# Reading a helix-and-strand epitope through an antibody's heavy chain

The most distinctive residue of this site is an asparagine: a polar side chain on a helix, with greasy isoleucines, leucines and a methionine among its neighbours. Any binder here has to satisfy both characters at once. The target is a STAS-like domain-containing protein from Gammaproteobacteria, and the binder is an antibody Fv, a heavy-chain and a light-chain variable domain.

Target sequence: MNTIKVFELSGKNAVSIQGGRKLHEKIKDDLLAGRSVELDFEGVKIFASPFFNSSIGVFIKDIPIQTLMQRLEVKNLEQNGKELLNHVIDNAIRYYKSEGSIKNAFDEDPSEH

Starting antibody, heavy chain then light chain: VH: QVQLKQSDAELVKPGASVKISCKASGYAFKGLHFHWVKQKPEQGLDWIGYIGLFIGFIKYNEKFKDKVTLTADKSSSTASMHLNSLTSEDSAVYFCKRNDGGTAYWGQGTTLTVSS VL: DILMTQSHKFMSTSVGDRVSITCKASQDVGDDVAWYQQKPGRSPKVLIYSASNRQTGVPDRFTGSGSGTDFTLTISNVQSEDLTDYFCQQHGNHQETFGVGTKLELK

Folding the sequences together gives this model.
Amino acid sequence: MNTIKVFELSGKNAVSIQGGRKLHEKIKDDLLAGRSVELDFEGVKIFASPFFNSSIGVFIKDIPIQTLMQRLEVKNLEQNGKELLNHVIDNAIRYYKSEGSIKNAFDEDPSEH
Amino acid sequence: QVQLKQSDAELVKPGASVKISCKASGYAFKGLHFHWVKQKPEQGLDWIGYIGLFIGFIKYNEKFKDKVTLTADKSSSTASMHLNSLTSEDSAVYFCKRNDGGTAYWGQGTTLTVSS
Amino acid sequence: DILMTQSHKFMSTSVGDRVSITCKASQDVGDDVAWYQQKPGRSPKVLIYSASNRQTGVPDRFTGSGSGTDFTLTISNVQSEDLTDYFCQQHGNHQETFGVGTKLELK
Repeated sequence: MNTIKVFELSGKNAVSIQGGRKLHEKIKDDLLAGRSVELDFEGVKIFASPFFNSSIGVFIKDIPIQTLMQRLEVKNLEQNGKELLNHVIDNAIRYYKSEGSIKNAFDEDPSEH
Repeated sequence: QVQLKQSDAELVKPGASVKISCKASGYAFKGLHFHWVKQKPEQGLDWIGYIGLFIGFIKYNEKFKDKVTLTADKSSSTASMHLNSLTSEDSAVYFCKRNDGGTAYWGQGTTLTVSS
Repeated sequence: DILMTQSHKFMSTSVGDRVSITCKASQDVGDDVAWYQQKPGRSPKVLIYSASNRQTGVPDRFTGSGSGTDFTLTISNVQSEDLTDYFCQQHGNHQETFGVGTKLELK
């Protein structure tokens, strides 16, 4: 299991899209290959949705949620960060489910003969 | 098909604590949250709160925050509700529930009787 | 907290009639309302979700309508097995609240 100290990537403030993308790139190969990853948020104090969307939320596009839940562990995340991440994940599940429905509708173009 | 199996009915004395469990099976394990609901005889339904399996975030109805502790175990797909300092007001049927899109799946209920 | 108000705890009807059960949210919940039927000793059963979508296996005499704050469950051609309890529920703010329920009785 690979443990990532998020503070070393973002510092105190896990708020930006850019910070989230750095974390995403750090862990995506392990998660896609079926390896487990642990995110340690010790020292991270301020959270925003752009960070969580770009680091974790986007995985829901490519990884079934039950599989992601088993591969990704989070520790030392303060209560306000847990709440925000919980809502980011819920929103991502709805968004990528809706995007898939829109994509399927376009993929069924009658001109596909 | 999602199925929710709750633990058996409990008869306990005032002042004790009890654990009521809910195991999800038969899946796709759709949705991440286990919700808990209280129903006293001939009364409406009181939402207690939820626990998420993924992040472990817990949301309590303020009415229950000092009475109830929610826990969950990812590996067994089991959520548990711990009730402390039981009184006769805690006598009720307790349901676990999981949402799936706009609909929901309910456990069979666990009857708790607090009797001196 | 969002309150869900069912105006009648009891409603009387006859088999074959049309009855409407109303529920009012204290603030706008969009379409995030479900209707449940509950028979004695049983778990609640979803009839309607997302305000107007009938759950699979629910007879088409059950219809839901409304959005925002005012919601209605309508039962056309009431059957004897429909004489039981009905609850509305909102899911619009990451919390859930239920109406106190309406018991549908034979008159």

Numbering runs sequentially along each chain. The structures and the binding outcomes are all computed, not measured; plausible as they are, they remain predictions.

The asparagine is target Asn86. In the starting model, heavy-chain His33 and Tyr50 hydrogen-bond to it. Heavy-chain Phe54 covers a greasy patch of Ile65, Leu68, Met69, Leu72 and Ile89, while Phe57 lies along Gln79, Lys82, Glu83 and Asn86. The light chain contributes little beyond His94, which packs against His87.

## CDR-H2 over Asn86 and Lys82

Problem: In trial 1, what do heavy-chain glycine 52 to asparagine, in CDR-H2, and light-chain glycine 92 to lysine, in CDR-L3, do together?

Solution: The pair is predicted to be beneficial, and both replacements join the baseline. Gly52 has no steady target contact; Asn52 hydrogen-bonds to target Asn86. A polar side chain probably suits this polar neighbour. Light-chain position 92 touches nothing steadily before or after, and the pair's gain cannot be divided between them.

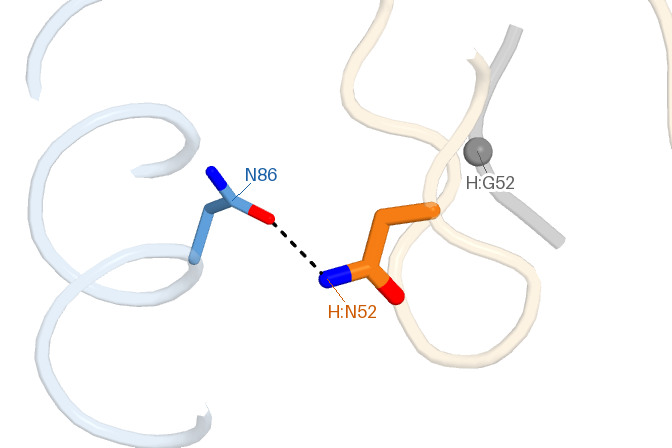
Heavy-chain glycine 52 to asparagine, with the new side chain in orange and target Asn86 in blue. Throughout, dashed lines are the polar contacts of just the one model drawn; a bond that most other predictions lack is treated as absent in the text.

Problem: Trial 2 combines heavy-chain phenylalanine 29 to threonine, in CDR-H1, with phenylalanine 57 to tyrosine, in CDR-H2. How does the new baseline respond?

Solution: Predicted affinity increases, and both are carried forward. Tyr57 keeps all of Phe57's packing, on Gln79, Lys82, Glu83 and Asn86. Its added hydroxyl may sit more comfortably among these polar residues. Phe29 made a backbone hydrogen bond to Gln66, whereas Thr29 only grazes it, so the contacts at 29 offer no explanation for the gain.

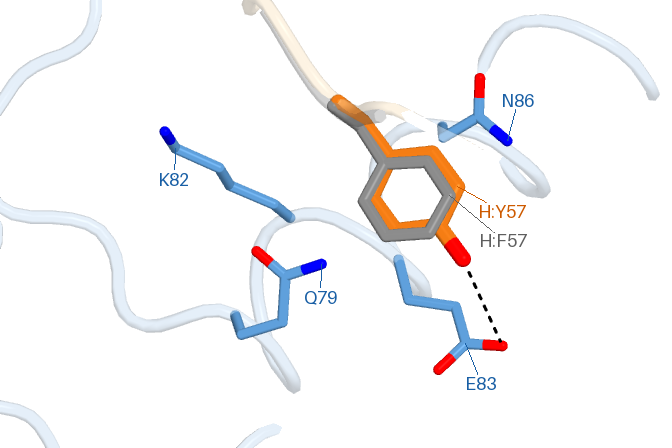
Heavy-chain phenylalanine 57 to tyrosine, beside target Gln79, Lys82, Glu83 and Asn86.

Problem: Can greasy side chains be exchanged for others? Trial 3 makes heavy-chain threonine 29 to isoleucine and isoleucine 55 to leucine, in CDR-H1 and CDR-H2.

Solution: The modelled interaction gets much weaker, and the baseline stands. Leu55 packs on the same residues as Ile55: Val74, Lys82, Leu85 and Asn86. Ile29 makes only marginal contact with Ile65 and Gln66. Some packing by Leu32 and Phe54 disappears, but these contacts do not really explain so large a drop.

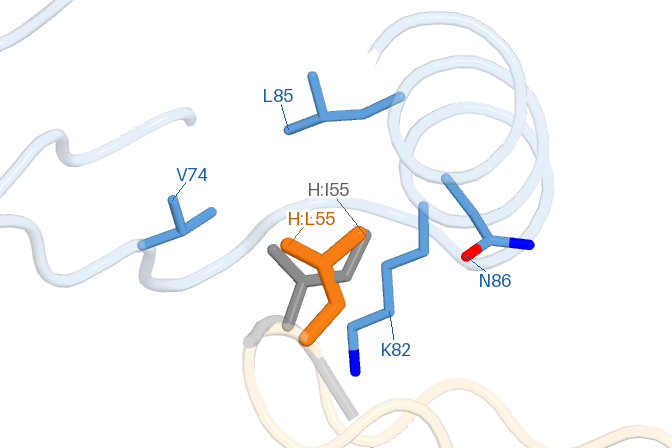
Heavy-chain isoleucine 55 to leucine, near target Val74, Lys82, Leu85 and Asn86.

## CDR-H1 and CDR-L3 beside Asp90

Problem: Target Asp90 carries a negative charge. What follows from heavy-chain leucine 32 to lysine, in CDR-H1, with light-chain histidine 94 to leucine, in CDR-L3, as trial 4?

Solution: This pair is expected to hurt badly, so the baseline is unchanged. Leu32 packs on Ile65, Ile89, Asp90 and Ile93; Lys32 gains a salt bridge with Asp90 but keeps only the Ile89 packing. One charge pair probably does not repay the lost greasy contact. Leu94 leaves His87 and Asp90 for Asp107 as the pose shifts, so the blame may be shared.

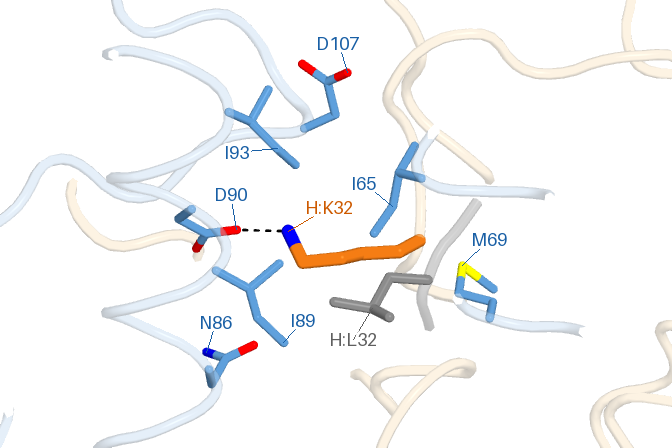
Heavy-chain leucine 32 to lysine, with target Ile65, Ile89, Asp90 and Ile93 among the residues drawn.

## CDR-H2 along the Lys82 and Glu83 face

Problem: How does the same face take an acid? Trial 5 pairs heavy-chain isoleucine 55 to aspartate with isoleucine 58 to leucine, both in CDR-H2.

Solution: Predicted affinity decreases sharply, and neither replacement is kept. Ile55 packs on Val74, Lys82, Leu85 and Asn86, while Ile58 only brushes Gln79. The variant's placement is too uncertain to read new contacts from. A likely problem is the charge of Asp55 facing greasy Val74 and Leu85, despite Lys82 nearby.

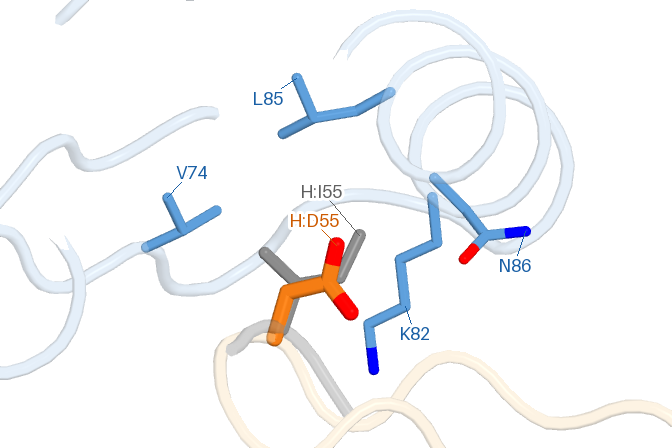
Heavy-chain isoleucine 55 to aspartate, laid onto the earlier design's pose near target Val74, Lys82, Leu85 and Asn86.

Problem: Trial 6 changes heavy-chain leucine 53 to valine and tyrosine 57 to aspartate, again in CDR-H2. What becomes of the contacts around Glu83?

Solution: The combination is predicted to be strongly deleterious; the baseline remains. Val53 still packs on Met69, as Leu53 does. Tyr57's broad packing gives way to hydrogen bonds from Asp57 to Gln79 and Asn86, with its negative charge close to that of Glu83. That repulsion is a plausible cost, even though heavy-chain Lys59 gains a salt bridge with Glu83.

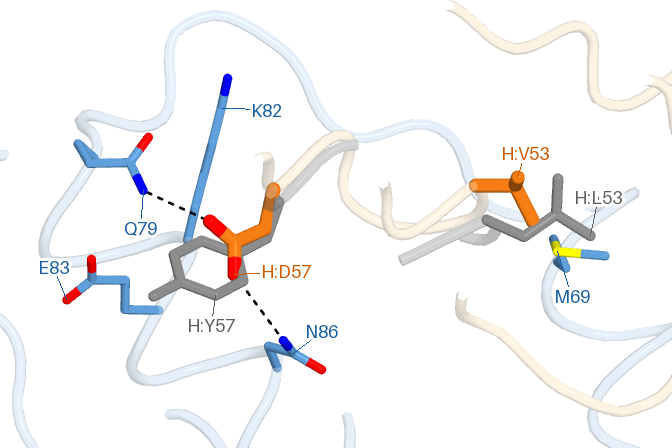
Heavy-chain tyrosine 57 to aspartate and leucine 53 to valine, near target Met69, Gln79, Lys82, Glu83 and Asn86.

## Leu32 and its neighbours in the heavy-chain loops

Problem: Would arginine suit the Asp90 side? In trial 7, heavy-chain leucine 32 and light-chain histidine 94 each change to arginine.

Solution: The modelled interaction becomes far weaker, and the baseline holds. Arg32 forms a salt bridge with Asp90, hydrogen-bonds to Asn86 and packs on Ile65 and Met69, but gives up Leu32's packing on Ile89 and Ile93. Arg94 also pairs with Asp90, losing His94's packing on His87. Meanwhile His33 and Tyr50 lose their hydrogen bonds to Asn86. The new charges perhaps come at the expense of that polar anchor.

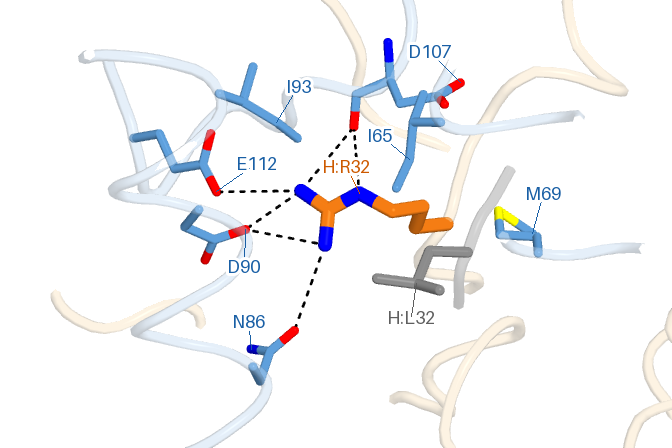
Heavy-chain leucine 32 to arginine, with target Ile65, Met69, Asn86, Asp90 and Ile93 among the residues drawn.

Problem: What if both positions stay greasy but change shape? Trial 8 tests heavy-chain leucine 32 to isoleucine and tyrosine 57 to leucine.

Solution: A large loss is predicted, leaving the baseline in place. Ile32 keeps Ile65 but loses Ile89, Asp90 and Ile93. Leu57 retains Lys82, Glu83 and Asn86 but not Gln79. Leucine lacks tyrosine's ring and hydroxyl, which may matter on this polar face, though the two replacements cannot be separated.

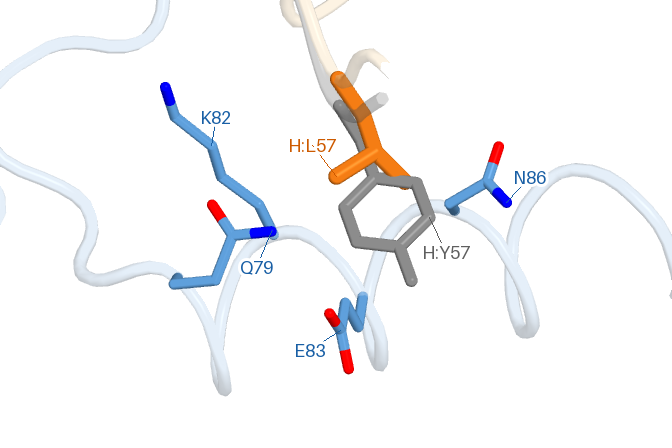
Heavy-chain tyrosine 57 to leucine, beside target Gln79, Lys82, Glu83 and Asn86.

Problem: Trial 9 places heavy-chain threonine 29 to isoleucine alongside asparagine 52 to alanine. Does the interface still hold Asn86 as well?

Solution: The pair is expected to hurt, plainly though not drastically, and the baseline stays. Asn52's hydrogen bond to target Asn86 shrinks to a faint touch from Ala52, whose side chain cannot form such a bond. Ile29 gains a backbone hydrogen bond to Gln66, and His33 gains one to Asp90, but predicted binding is weaker all the same.

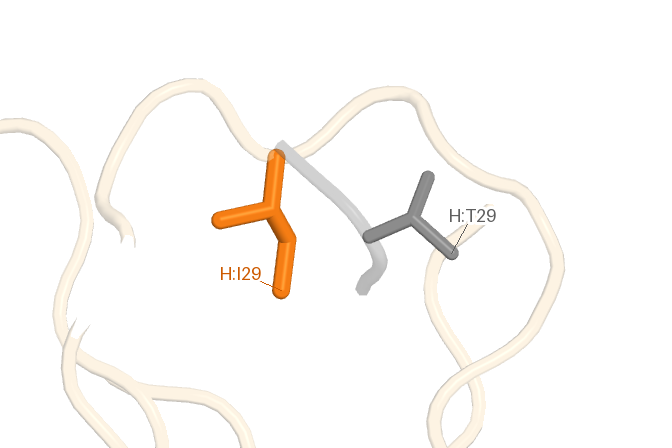
Heavy-chain threonine 29 to isoleucine, the old binder laid onto the new pose, with no target residue close enough to be drawn.

## The CDR-H1 tip beside Gln66

Problem: Trial 10 reverses a charge with heavy-chain lysine 30 to aspartate, in CDR-H1, and adds alanine 104 to glutamine, in CDR-H3. What does the model make of it?

Solution: The change is expected to help, and both replacements enter the baseline. Lys30 packs on Gln66; Asp30 instead packs on Ile93 and forms a salt bridge with target Lys97. Opposite charges offer a reasonable explanation. Heavy-chain Thr29 and Gly31 also gain backbone hydrogen bonds to Gln66, while Leu32 now packs only on Ile65. Position 104 has no steady contact either way, so its share is unknown.

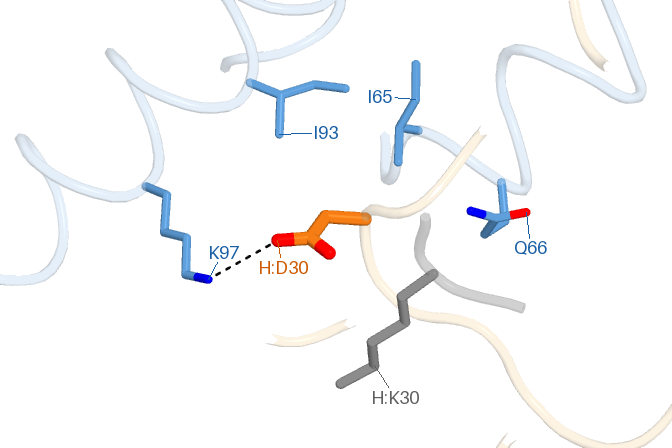
Heavy-chain lysine 30 to aspartate, near target Ile65, Gln66, Ile93 and Lys97.

## The greasy patch around Met69, with Asn86 alongside

Problem: How much do the two CDR-H2 aromatics matter? Trial 11 changes heavy-chain phenylalanine 54 to leucine and tyrosine 57 to histidine.

Solution: Predicted affinity falls steeply, and the baseline is retained. Phe54 packs on Ile65, Leu68, Met69, Leu72 and Ile89; Leu54 keeps only Leu68 and Met69. His57 loses Tyr57's contact with Gln79. Smaller side chains probably cover less of the surface at both places.

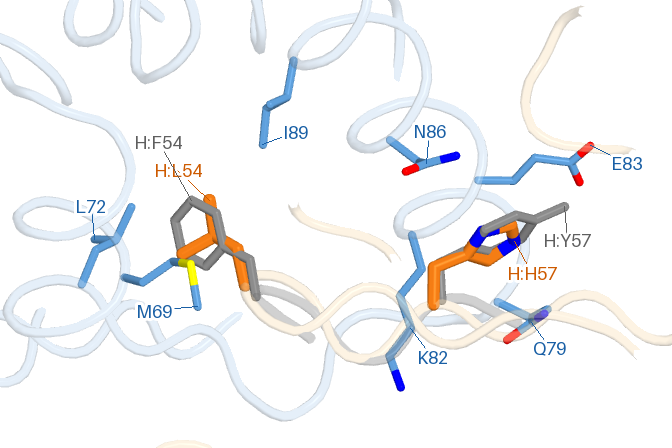
Heavy-chain phenylalanine 54 to leucine and tyrosine 57 to histidine, with target Met69, Leu72, Gln79, Lys82 and Ile89 among the residues drawn.

Problem: Trial 12 moves an aromatic, in effect: heavy-chain leucine 32 to tyrosine in CDR-H1, and tyrosine 50 to leucine in CDR-H2. Is the exchange even?

Solution: It is predicted to be deleterious, so the baseline stays. Tyr32 adds packing on Ile89 and Ile93 and a hydrogen bond to Asp90, beyond Leu32's contact with Ile65. Leu50, however, has no steady target contact where Tyr50 hydrogen-bonds to Asn86. Losing that polar partner may outweigh the gains.

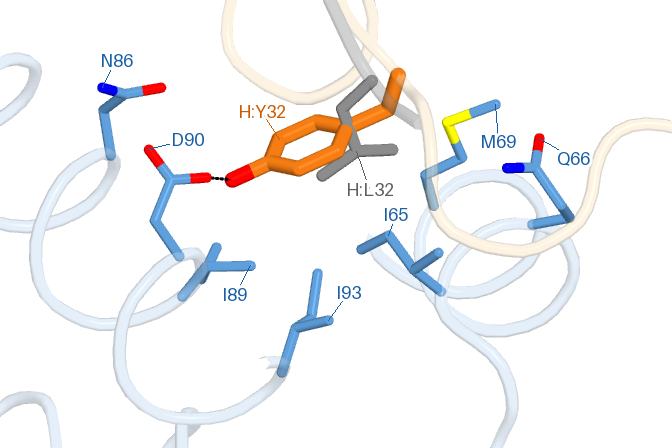
Heavy-chain leucine 32 to tyrosine, with target Ile65, Asn86, Ile89, Asp90 and Ile93 among the residues drawn.

Problem: What do heavy-chain asparagine 52 to serine and phenylalanine 54 to leucine do to CDR-H2 in trial 13?

Solution: The modelled interaction gets weaker, and neither is adopted. Ser52 only skims Asn86, where Asn52 hydrogen-bonds to it. Leu54 holds on to Leu68, Met69 and Ile89 but loses Ile65 and Leu72. Serine's shorter side chain may reach Asn86 less well; either position could account for the loss.

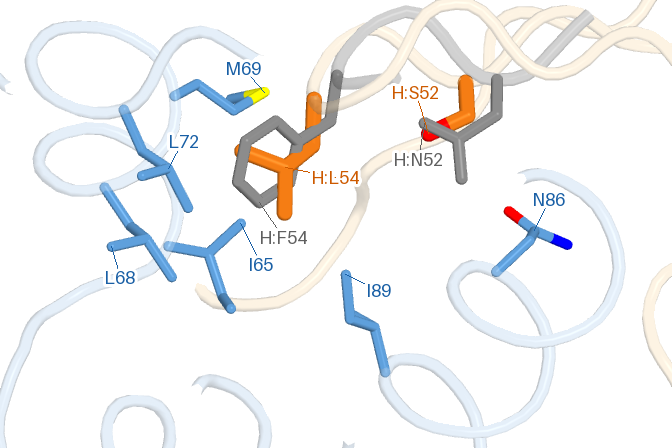
Heavy-chain phenylalanine 54 to leucine and asparagine 52 to serine, near target Ile65, Leu68, Met69, Leu72, Asn86 and Ile89.

Problem: Could the greasy patch accept a more polar ring? Trial 14 makes heavy-chain phenylalanine 54 to histidine, with alanine 28 to asparagine in CDR-H1.

Solution: A severe loss is predicted, and the baseline does not move. Phe54 covers the five greasy residues and Ala28 packs on Gln66, but the variant cannot be placed reliably enough to describe its contacts. Histidine's polarity is probably a poor match for Ile65, Leu68 and Met69.

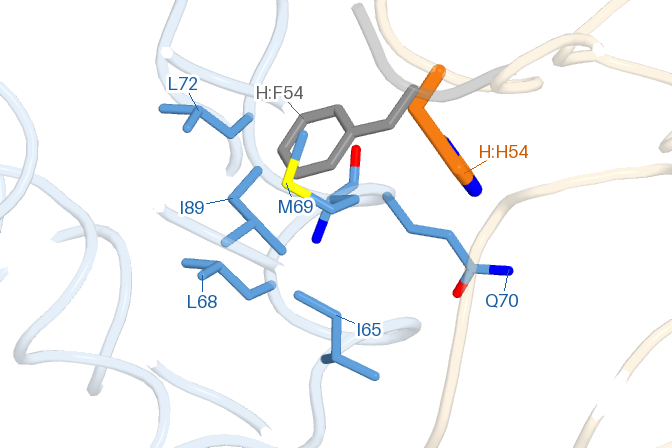
Heavy-chain phenylalanine 54 to histidine, with target Ile65, Leu68, Met69, Leu72 and Ile89 among the residues drawn.

Problem: Trial 15 trims two side chains, with heavy-chain leucine 32 to valine and leucine 53 to serine. Does the interface notice?

Solution: Hardly: the pair is predicted to be neutral, and the baseline is kept. Val32 still packs on Ile65, as Leu32 does. Ser53 barely meets Met69, which Leu53 packs against, while Ile55 gains packing on Ile89. Perhaps this gain offsets the lost contact.

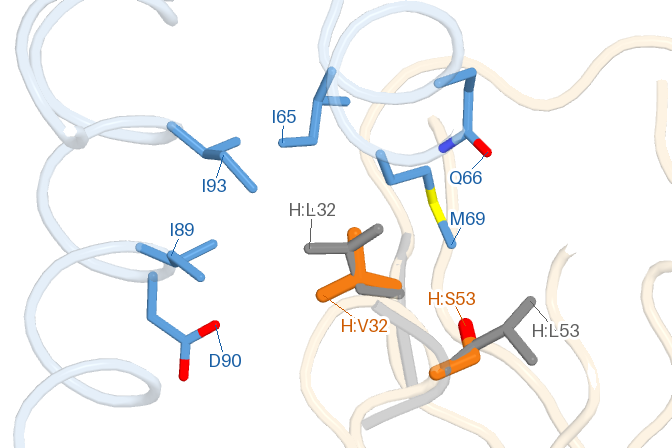
Heavy-chain leucine 32 to valine and leucine 53 to serine, with target Ile65, Met69, Ile89 and Ile93 among the residues drawn.

Problem: Can a larger residue in CDR-H1 make up for a smaller one in CDR-H2? Trial 16 pairs heavy-chain leucine 32 to phenylalanine with phenylalanine 54 to valine.

Solution: No; predicted affinity drops heavily, and the baseline stands. Phe32 extends Leu32's packing from Ile65 to Ile89, Asp90 and Ile93. Val54 loses Leu68 and Leu72, and the backbone hydrogen bonds from Thr29 and Gly31 to Gln66 vanish as the pose shifts. Valine is probably too small to replace Phe54's coverage.

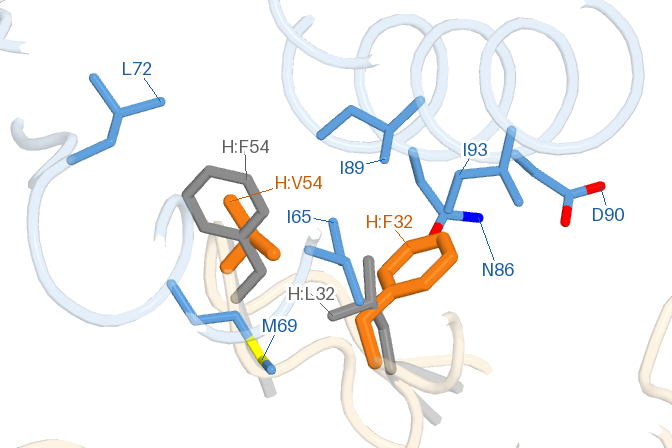
Heavy-chain phenylalanine 54 to valine and leucine 32 to phenylalanine, with target Ile65, Met69, Leu72, Ile89 and Asp90 among the residues drawn.

## The whole interface

The overall best is the baseline set in trial 10. It carries heavy-chain Asn52, Thr29, Tyr57, Asp30 and Gln104, plus light-chain Lys92, and its modelled interaction is far stronger than the starting design's.

Final antibody, heavy chain then light chain: VH: QVQLKQSDAELVKPGASVKISCKASGYATDGLHFHWVKQKPEQGLDWIGYINLFIGYIKYNEKFKDKVTLTADKSSSTASMHLNSLTSEDSAVYFCKRNDGGTQYWGQGTTLTVSS VL: DILMTQSHKFMSTSVGDRVSITCKASQDVGDDVAWYQQKPGRSPKVLIYSASNRQTGVPDRFTGSGSGTDFTLTISNVQSEDLTDYFCQQHKNHQETFGVGTKLELK

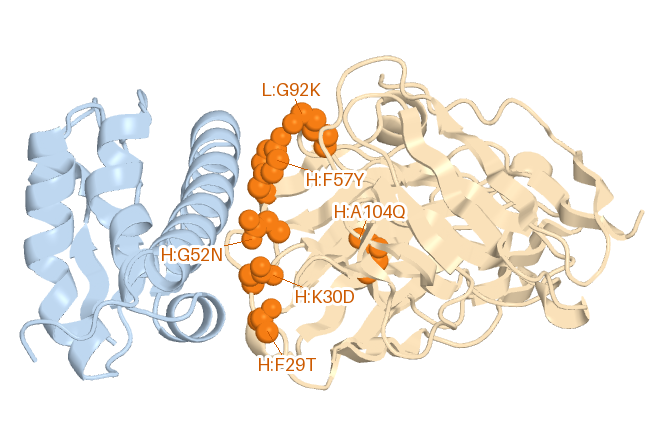
The whole final complex, target pale blue and binder pale orange, with the side chains that differ from the start as orange spheres.

## What this target wants from a binder

The predictions favor a heavy-chain interface that is greasy at one end and polar at the other. Position 54 calls for a large, greasy aromatic over Ile65, Leu68, Met69, Leu72 and Ile89: leucine, histidine and valine all appear in weaker pairs. Position 57 favors tyrosine along Gln79, Lys82, Glu83 and Asn86, with aspartate, leucine and histidine best avoided.

Asn86 wants polar partners. Asparagine at 52 and tyrosine at 50 fit that role, alongside His33; alanine or serine at 52, and leucine at 50, accompany predicted losses. Near Lys97, an acid at position 30 looks favorable.

Position 55 favors isoleucine, although the contacts do not show why leucine fares badly. At 32, leucine is a sound choice and valine seems tolerable; lysine and arginine look risky even when they reach Asp90. Position 53 appears more forgiving, since serine there came through in a neutral pair. On the light chain, keeping His94 is the cautious option.

Because every trial paired two replacements, these preferences are strongest where several pairs agree, as at 54 and 57, and more tentative elsewhere.